# Side-chain substitutions in a minibinder against a Luteimonas fimbrial protein

The target was an isopeptide-forming domain-containing fimbrial protein from Luteimonas, or possibly one domain of it: ADATGSVGNVVVASNPAGGNDPEPVCTSCETEHPVVATSITVAKTSNPATGSEVSPGDTLTYTLTATVANSATTEVLTLSDTLGTGLTFGSVTDAGAFACTGALTCTLPAGTLPGVYTLTYTATVNADATGSVGNVVVASNPAGGNDPEPVCT

The starting design was a minibinder of 80 residues: SSAELEARLDALEQKVQREQPKFVARLMEEGKADMEGYRELMREVEALAEVYPPAAGLLAQLRIIFSQMEEELAKRAAAQ

In silico complex, binder last:
Amino acid sequence: ADATGSVGNVVVASNPAGGNDPEPVCTSCETEHPVVATSITVAKTSNPATGSEVSPGDTLTYTLTATVANSATTEVLTLSDTLGTGLTFGSVTDAGAFACTGALTCTLPAGTLPGVYTLTYTATVNADATGSVGNVVVASNPAGGNDPEPVCT
Amino acid sequence: SSAELEARLDALEQKVQREQPKFVARLMEEGKADMEGYRELMREVEALAEVYPPAAGLLAQLRIIFSQMEEELAKRAAAQ
């Protein structure tokens, strides 16, 4: 069953028909509980900031932030980062609550409580880099699971 | 053997996948913190990590969730 918006419960009071019995009075015959869905959002920032000029050999530090709101997760959240042309991966300098493999695949476990979770890693601008450099994070969780798709912001 | 230890790790990972959300849901939805039950789960993983270093990552994640549960309990106590 879908639990969106709210859930409620109604009790109806009634008497048998006939006679002079007073009608029942129900002063608290219903409940209502708002249902707030888990929210998962992901953001990426960089130092130097996006748009800043960089030179070959420079180190960029990227911060990935996952925000879990309202309810704890029930599925693994995966962040997969892909470096653009002209960058070479350095290291994960602070994984936070994430478990990372060396290919920039980092996960938060099922049962992650609401909170803000960050990880940081470095990349170096290659000696032959031209134009601009950048990268893209993709956030995912199991298809058909009980958690919403993560939203990149 | 290494294969036996990896099979134990796989089994514990699956156990954690099933059970960790239940500990957290009990805390978040019912306000009940079975911290000793969670410590028992951590001890199972700790025992494997003593003899099989690849289990250290699972242990580290469990410790982080434990700390988050402690923070949540403290937050609820302060709201009283």

The target site consisted mostly of loops, notably A95 to F98 and P109 to P114, together with strand residues such as A99, C100 and Y117. It was rich in small and nonpolar side chains. All structures and outcomes here were computed, not measured in an assay.

On helix 1 of the starting binder, Q20 hydrogen-bonded to the backbone of target A110, while binder P21, V24 and M28 lay along target A110, G111, L113 and P114. On helix 3, binder Q61 met target A99 and P109, binder I64 met target A97, and binder I65 met target P109. Binder Q68 and E72 rested against target L113, and Q68 also packed against and hydrogen-bonded to target Y117. Each variant was made from the running best and compared with it; all substitutions were in the binder.

## Q61V+E72K

Q61V+E72K was predicted to diminish binding. Binder Q61 had touched target A99 and P109, and binder E72 target L113, but the variant could not be placed reliably on the target. Either the shorter, nonpolar valine or the reversed charge may have been responsible. The starting design remained the running best.

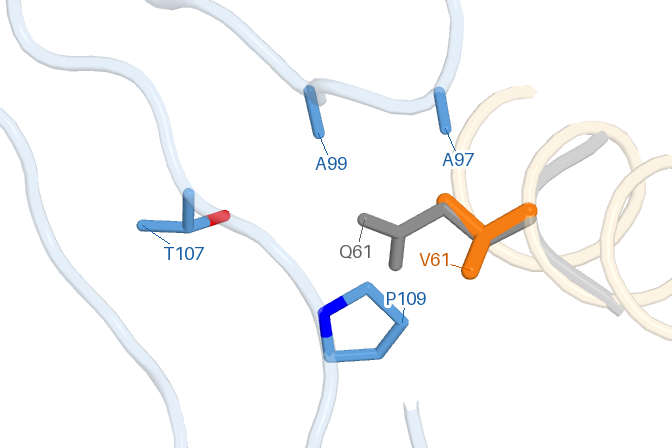
Q61V laid onto the earlier design's pose near target A97, A99, T107 and P109, with the old side chain in gray, the new one in orange and target residues in blue. Each close-up shows one of several predicted models, with close polar atoms joined by dashes; a bond that most other predictions lack is treated as absent in the text.

## I64F+I65Y

The I64F+I65Y variant was expected to be a weaker binder. The isoleucines had rested on target A97 and P109 respectively, and with aromatic rings in their place the binding geometry became uncertain. Crowding was a plausible cause, although it could not be assigned to either position.

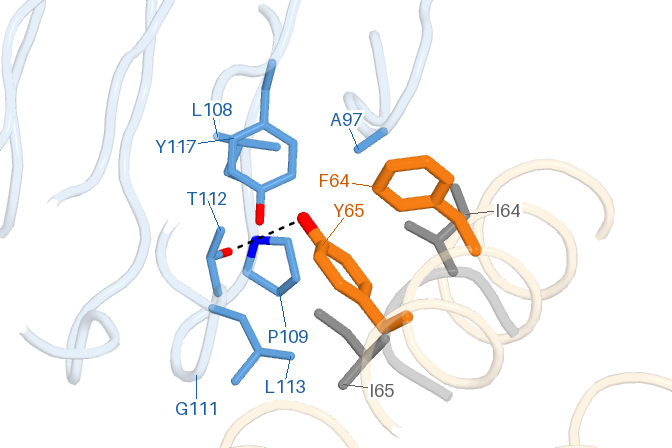
I64F+I65Y with target residues including A97, P109, T112, L113 and Y117.

## L27M

L27M was predicted to diminish binding. Binder L27, on helix 1, had only grazed target L113, yet the similarly hydrophobic methionine left no dependable model of the complex. So marginal a contact did not explain the loss.

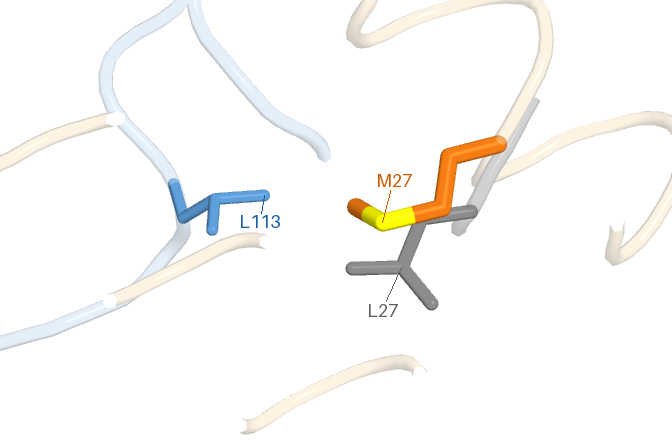
L27M beside target L113.

## L27E

With L27E, the design was expected to be a weaker binder, and its position on the target was unresolved. A charge near nonpolar target L113 could be unfavorable, but uncharged methionine had also lost ground. Leucine's shape may instead have supported the binder's own packing, and it was retained.

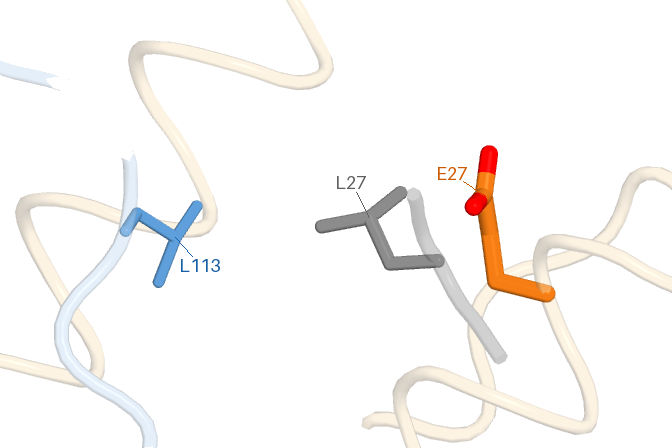
L27E laid onto the earlier design's pose, beside target L113.

## G57P+Q61H

G57P+Q61H was predicted to boost binding greatly and became the running best. Binder G57 had made no stable contact, whereas proline packed against target A99. Binder H61 kept the contact with target P109, exchanged target A99 for A97, and hydrogen-bonded to the A97 backbone. Histidine offers a flat face and polar ring nitrogens, a plausible match for a loop whose small side chains leave its backbone accessible.

Elsewhere, binder Q17 gained a hydrogen bond to the backbone of target A110, and binder Q20 and I64 reached target G111 and G96 respectively. Binder M28, I65 and E72 lost their respective contacts with target P114, P109 and L113. Neither substitution could be credited alone, and both were carried forward.

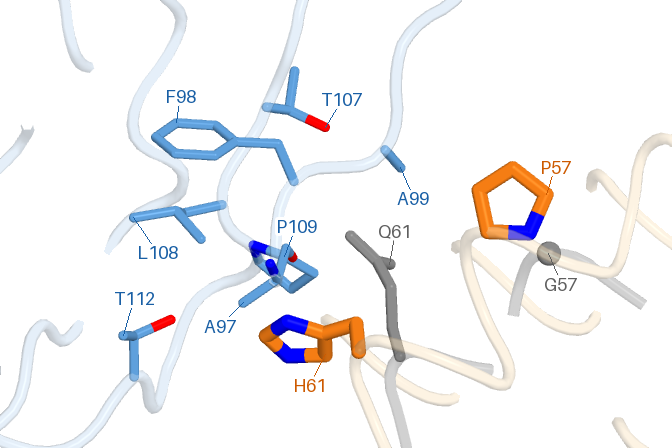
G57P+Q61H with target residues including A97, F98, A99 and P109.

## V24Y+P57V

V24Y+P57V was predicted to diminish binding sharply. Binder V24 had packed against target L113 and binder P57 against target A99, and no trustworthy arrangement emerged once both were replaced. Tyrosine's bulk, the loss of the proline ring, or both could have disturbed the fit.

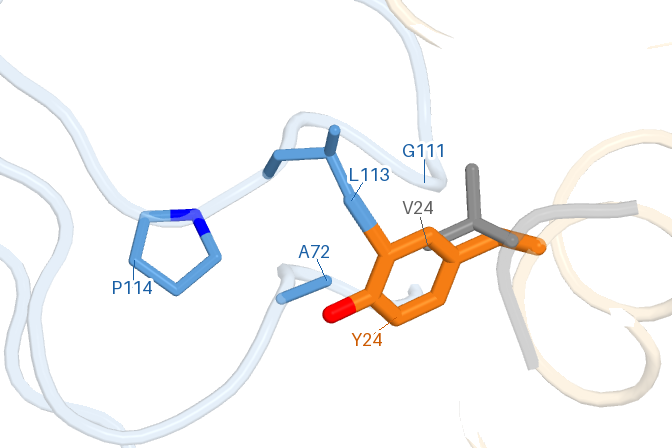
V24Y with target A72, G111, L113 and P114.

## P21Y+Q68V

The P21Y+Q68V variant was expected to be a much weaker binder. Binder P21 had sat against target A110 and G111, while binder Q68 had packed against target L113 and Y117 and hydrogen-bonded to the latter. The new contacts could not be established. Tyrosine may have been too large for the loop, and valine's side chain cannot form a hydrogen bond, but these effects were not separated.

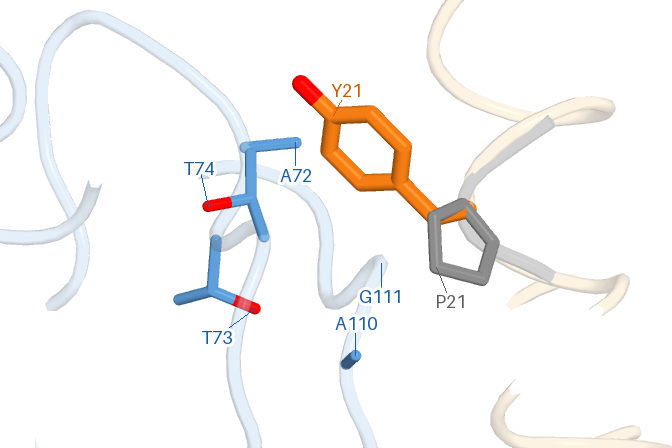
P21Y laid onto the earlier design's pose, with target A72, T73, T74, A110 and G111.

## H61M

H61M was predicted to diminish binding greatly, and it left the binder's placement in doubt. Histidine had packed against target A97 and P109 while bonding to the A97 backbone. Methionine offers nonpolar surface but neither a ring nor a hydrogen-bond donor, suggesting that hydrophobic contact alone was insufficient here.

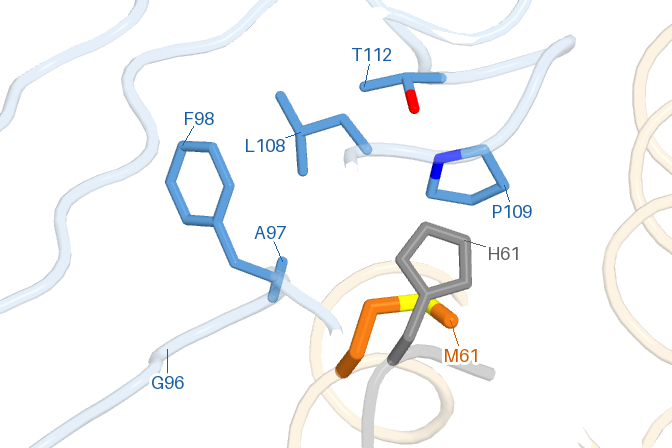
H61M with target G96, A97, F98, L108, P109 and T112.

## V16M+P21H

A much weaker binder was expected from V16M+P21H. Binder V16 had only brushed target P109, whereas binder P21 had lain against target A110 and G111; the variant had no well-defined binding mode. A larger residue at position 21 again accompanied a large loss, consistent with limited room, although neither variant tested that position alone.

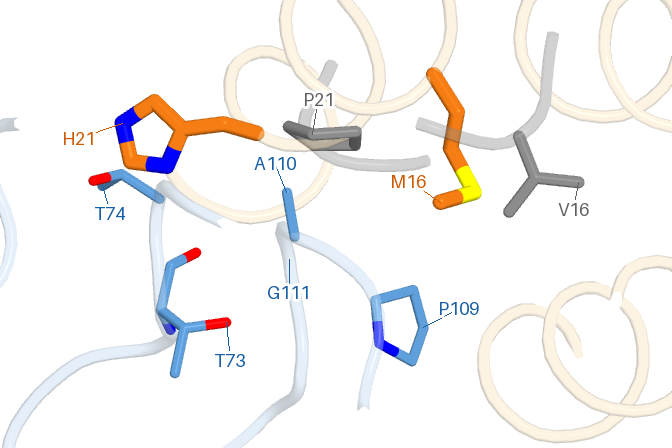
V16M+P21H with target T73, T74, P109, A110 and G111.

## Q17N

Q17N was predicted to boost binding greatly. Binder Q17 had hydrogen-bonded to the backbone of target A110, and asparagine preserved that bond while also packing against A110. Shorter by one methylene group, it may have held the same amide chemistry more snugly against the loop, with less flexibility to lose. Q17N joined G57P and Q61H in the running best.

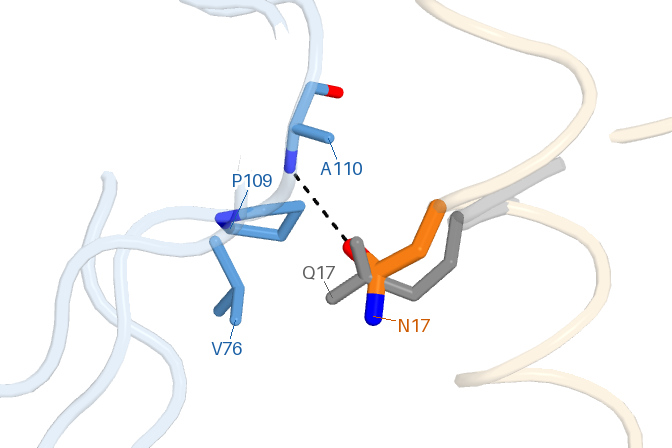
Q17N with target V76, P109 and A110.

## Q68Y

The Q68Y variant was expected to be a far weaker binder. Glutamine had leaned on target L113 and hydrogen-bonded to target Y117, whereas tyrosine yielded no reliable complex. Tyrosine can also form hydrogen bonds, but its rigid ring probably could not put the hydroxyl where the amide had been.

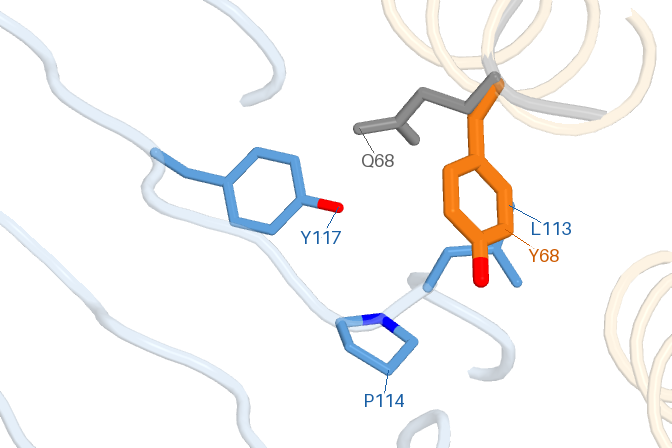
Q68Y laid onto the earlier design's pose, with target L113, P114 and Y117.

## P57W

P57W was predicted to diminish binding. Tryptophan packed against target A99, as proline had, so the much larger side chain gained no additional partner. The contacts did not account for the decline, and proline stayed in the running best.

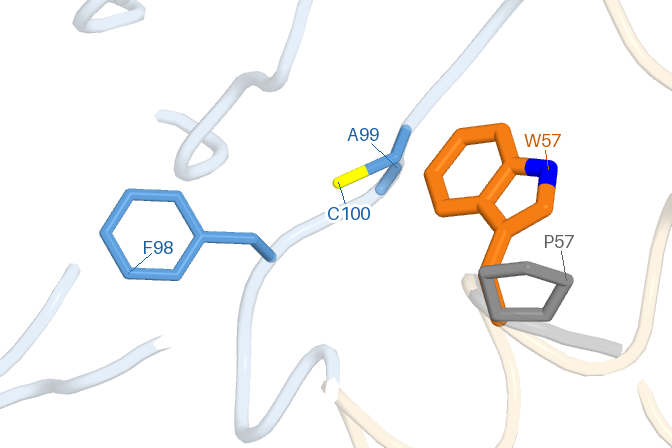
P57W with target F98, A99 and C100.

## V24Y

On its own, V24Y was predicted to diminish binding severely. Valine's contact with target L113 gave way to an uncertain interface, suggesting that this part of helix 1 had room for a compact hydrophobic group but not an aromatic ring. V24Y could therefore have accounted for the loss with V24Y+P57V, leaving the effect of P57V unknown.

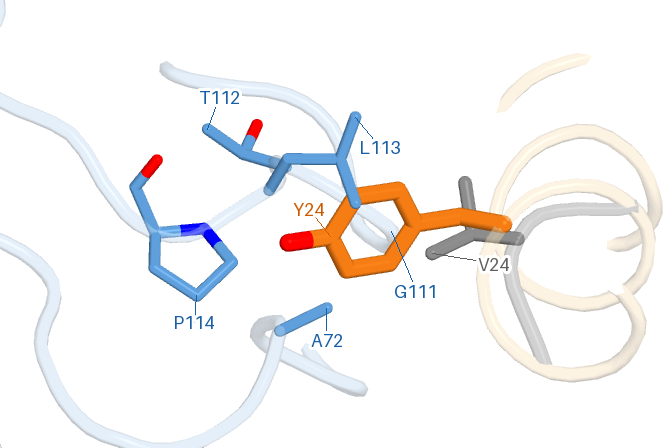
V24Y laid onto the earlier design's pose, with target A72, G111, T112, L113 and P114.

## I65S

With I65S, a much weaker binder was expected. In the running best, binder I65 packed against target T112; with serine, the binder could not be positioned with confidence. The small polar side chain presumably removed nonpolar surface needed at the interface, and it may also have made helix 3 less stable.

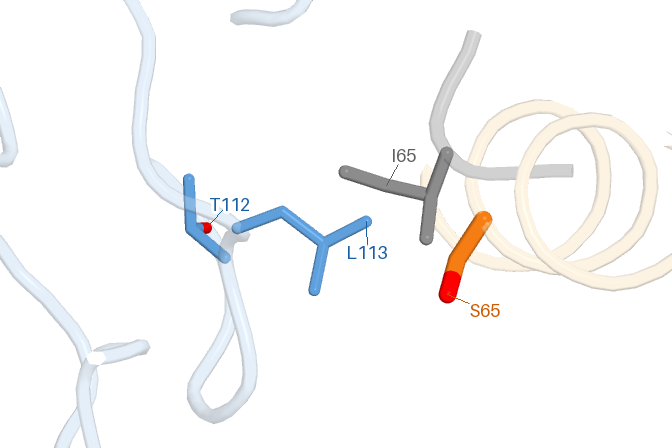
I65S with target T112 and L113.

## E13Q

E13Q was predicted to leave binding essentially unchanged. Binder E13, on helix 1, had skimmed target T101, and glutamine made similarly faint contact with target A99 and T107. The charge at this peripheral position appeared to matter little, and the substitution was not carried forward.

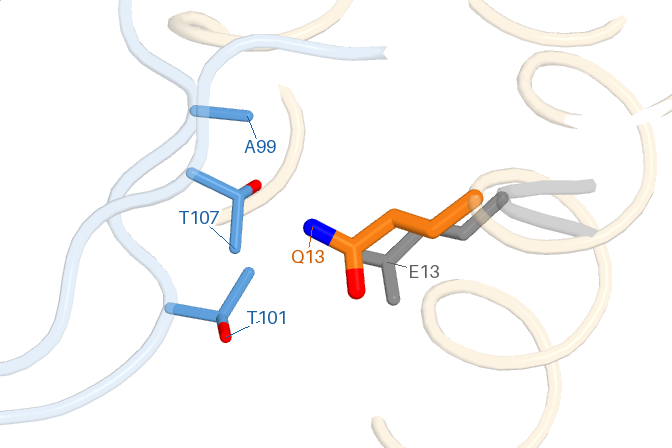
E13Q with target A99, T101 and T107.

## H61F

The H61F variant was expected to be a far weaker binder, and its contacts could not be assigned. Phenylalanine retained a flat ring but was larger than histidine and lacked the nitrogens needed to bond to the backbone of target A97. Together with H61M, this suggested that position 61 depended on a well-placed polar group as well as on packing.

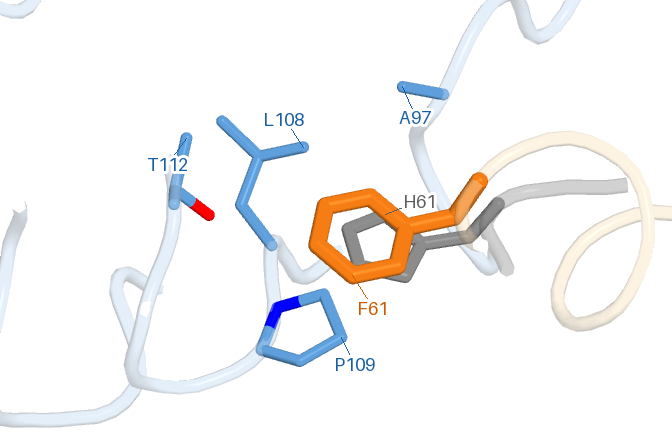
H61F with target A97, L108, P109 and T112.

## N17L+K75A

N17L+K75A was predicted to diminish binding greatly, and no convincing complex was obtained. Binder N17 had both packed against and hydrogen-bonded to target A110, whereas binder K75, on helix 3, had no persistent target contact. N17L was thus the likelier cause, though the pair could not establish this.

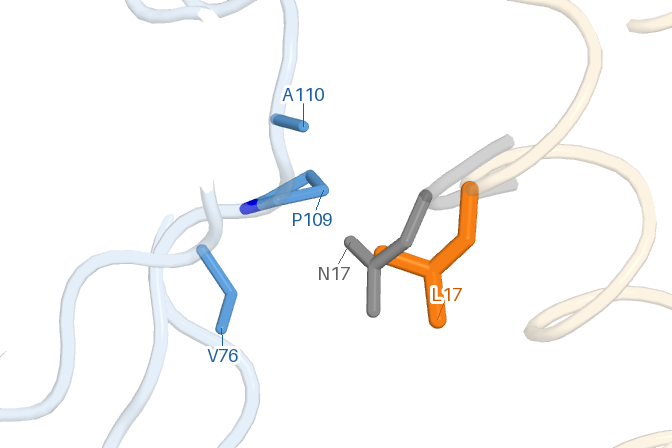
N17L, from N17L+K75A, with target V76, P109 and A110.

## N17L

N17L alone was expected to give a much weaker binder, so K75A was not required for a large loss. The bound arrangement was again unclear. Leucine resembles asparagine in size and branching, but its side chain cannot bond to the backbone of target A110, which pointed to the amide as the important feature. N17 was kept.

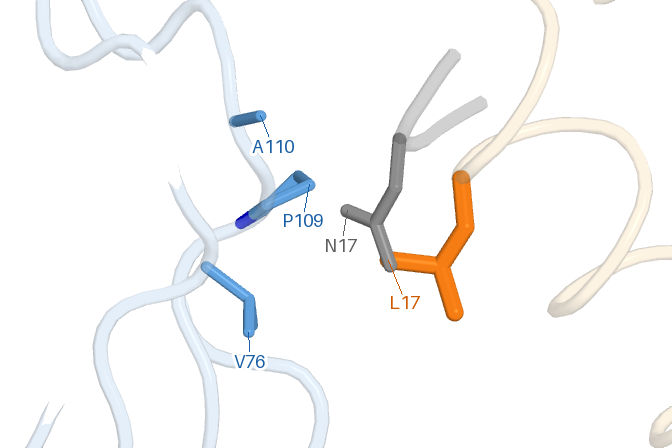
N17L with target V76, P109 and A110.

## P57Q

P57Q was predicted to boost binding and became the running best. Proline had packed only against target A99. Glutamine kept that contact, extended to target A95 and C100, and hydrogen-bonded to the C100 backbone. Since tryptophan had fared worse than proline, the benefit probably came from flexible reach and a polar tip rather than from size alone.

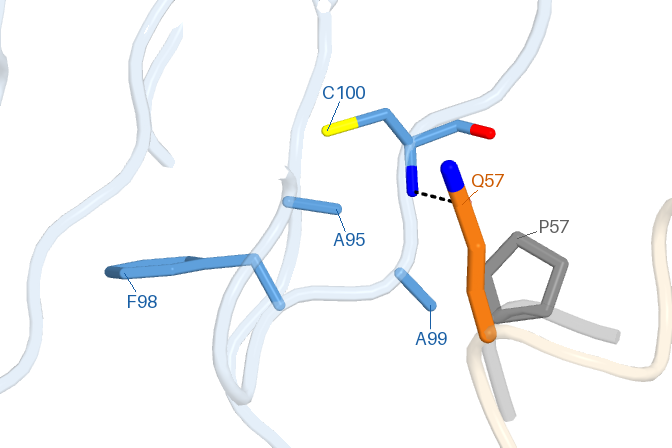
P57Q with target A95, F98, A99 and C100.

## Q17N+G57Q+Q61H

The best design overall differed from the start by Q17N+G57Q+Q61H and was expected to be a much stronger binder. Its interface was modelled with confidence, and in it binder N17 also packed against target V76.

Its sequence was: SSAELEARLDALEQKVNREQPKFVARLMEEGKADMEGYRELMREVEALAEVYPPAAQLLAHLRIIFSQMEEELAKRAAAQ

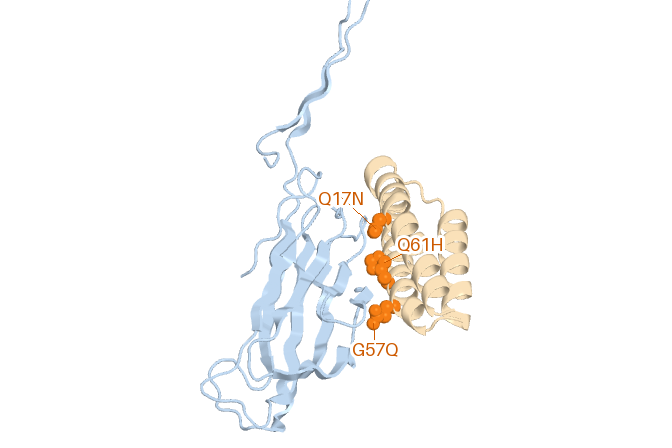
The whole final complex, with the target in pale blue, the binder in pale orange and the side chains that differ from the start as orange spheres.

Against this largely nonpolar site, the predictions favored polar side chains that packed closely while hydrogen-bonding to the target backbone. Binder N17 and Q20 bonded to target A110, binder H61 to target A97, and binder Q57 to target C100. Length and shape appeared to matter, with a short amide preferred at position 17, a longer amide at 57 and histidine at 61. Binder Q68 added a hydrogen bond to target Y117, and glutamine was favored there over tyrosine.

Around these bonds, the favored design kept nonaromatic, nonpolar side chains: binder P21 against target A110 and G111, binder V24 and M28 against target L113, and binder I64 and I65 against target A97 and T112 respectively. Leucine was also preferred at binder position 27, despite its faint contact. Within the binder, the predictions argued against nonpolar replacements at 17 and 61, serine at 65, and large aromatic rings at 24, 57 and 68. The same caution about rings applied less certainly to positions 21, 64 and 65, where they appeared only in paired substitutions.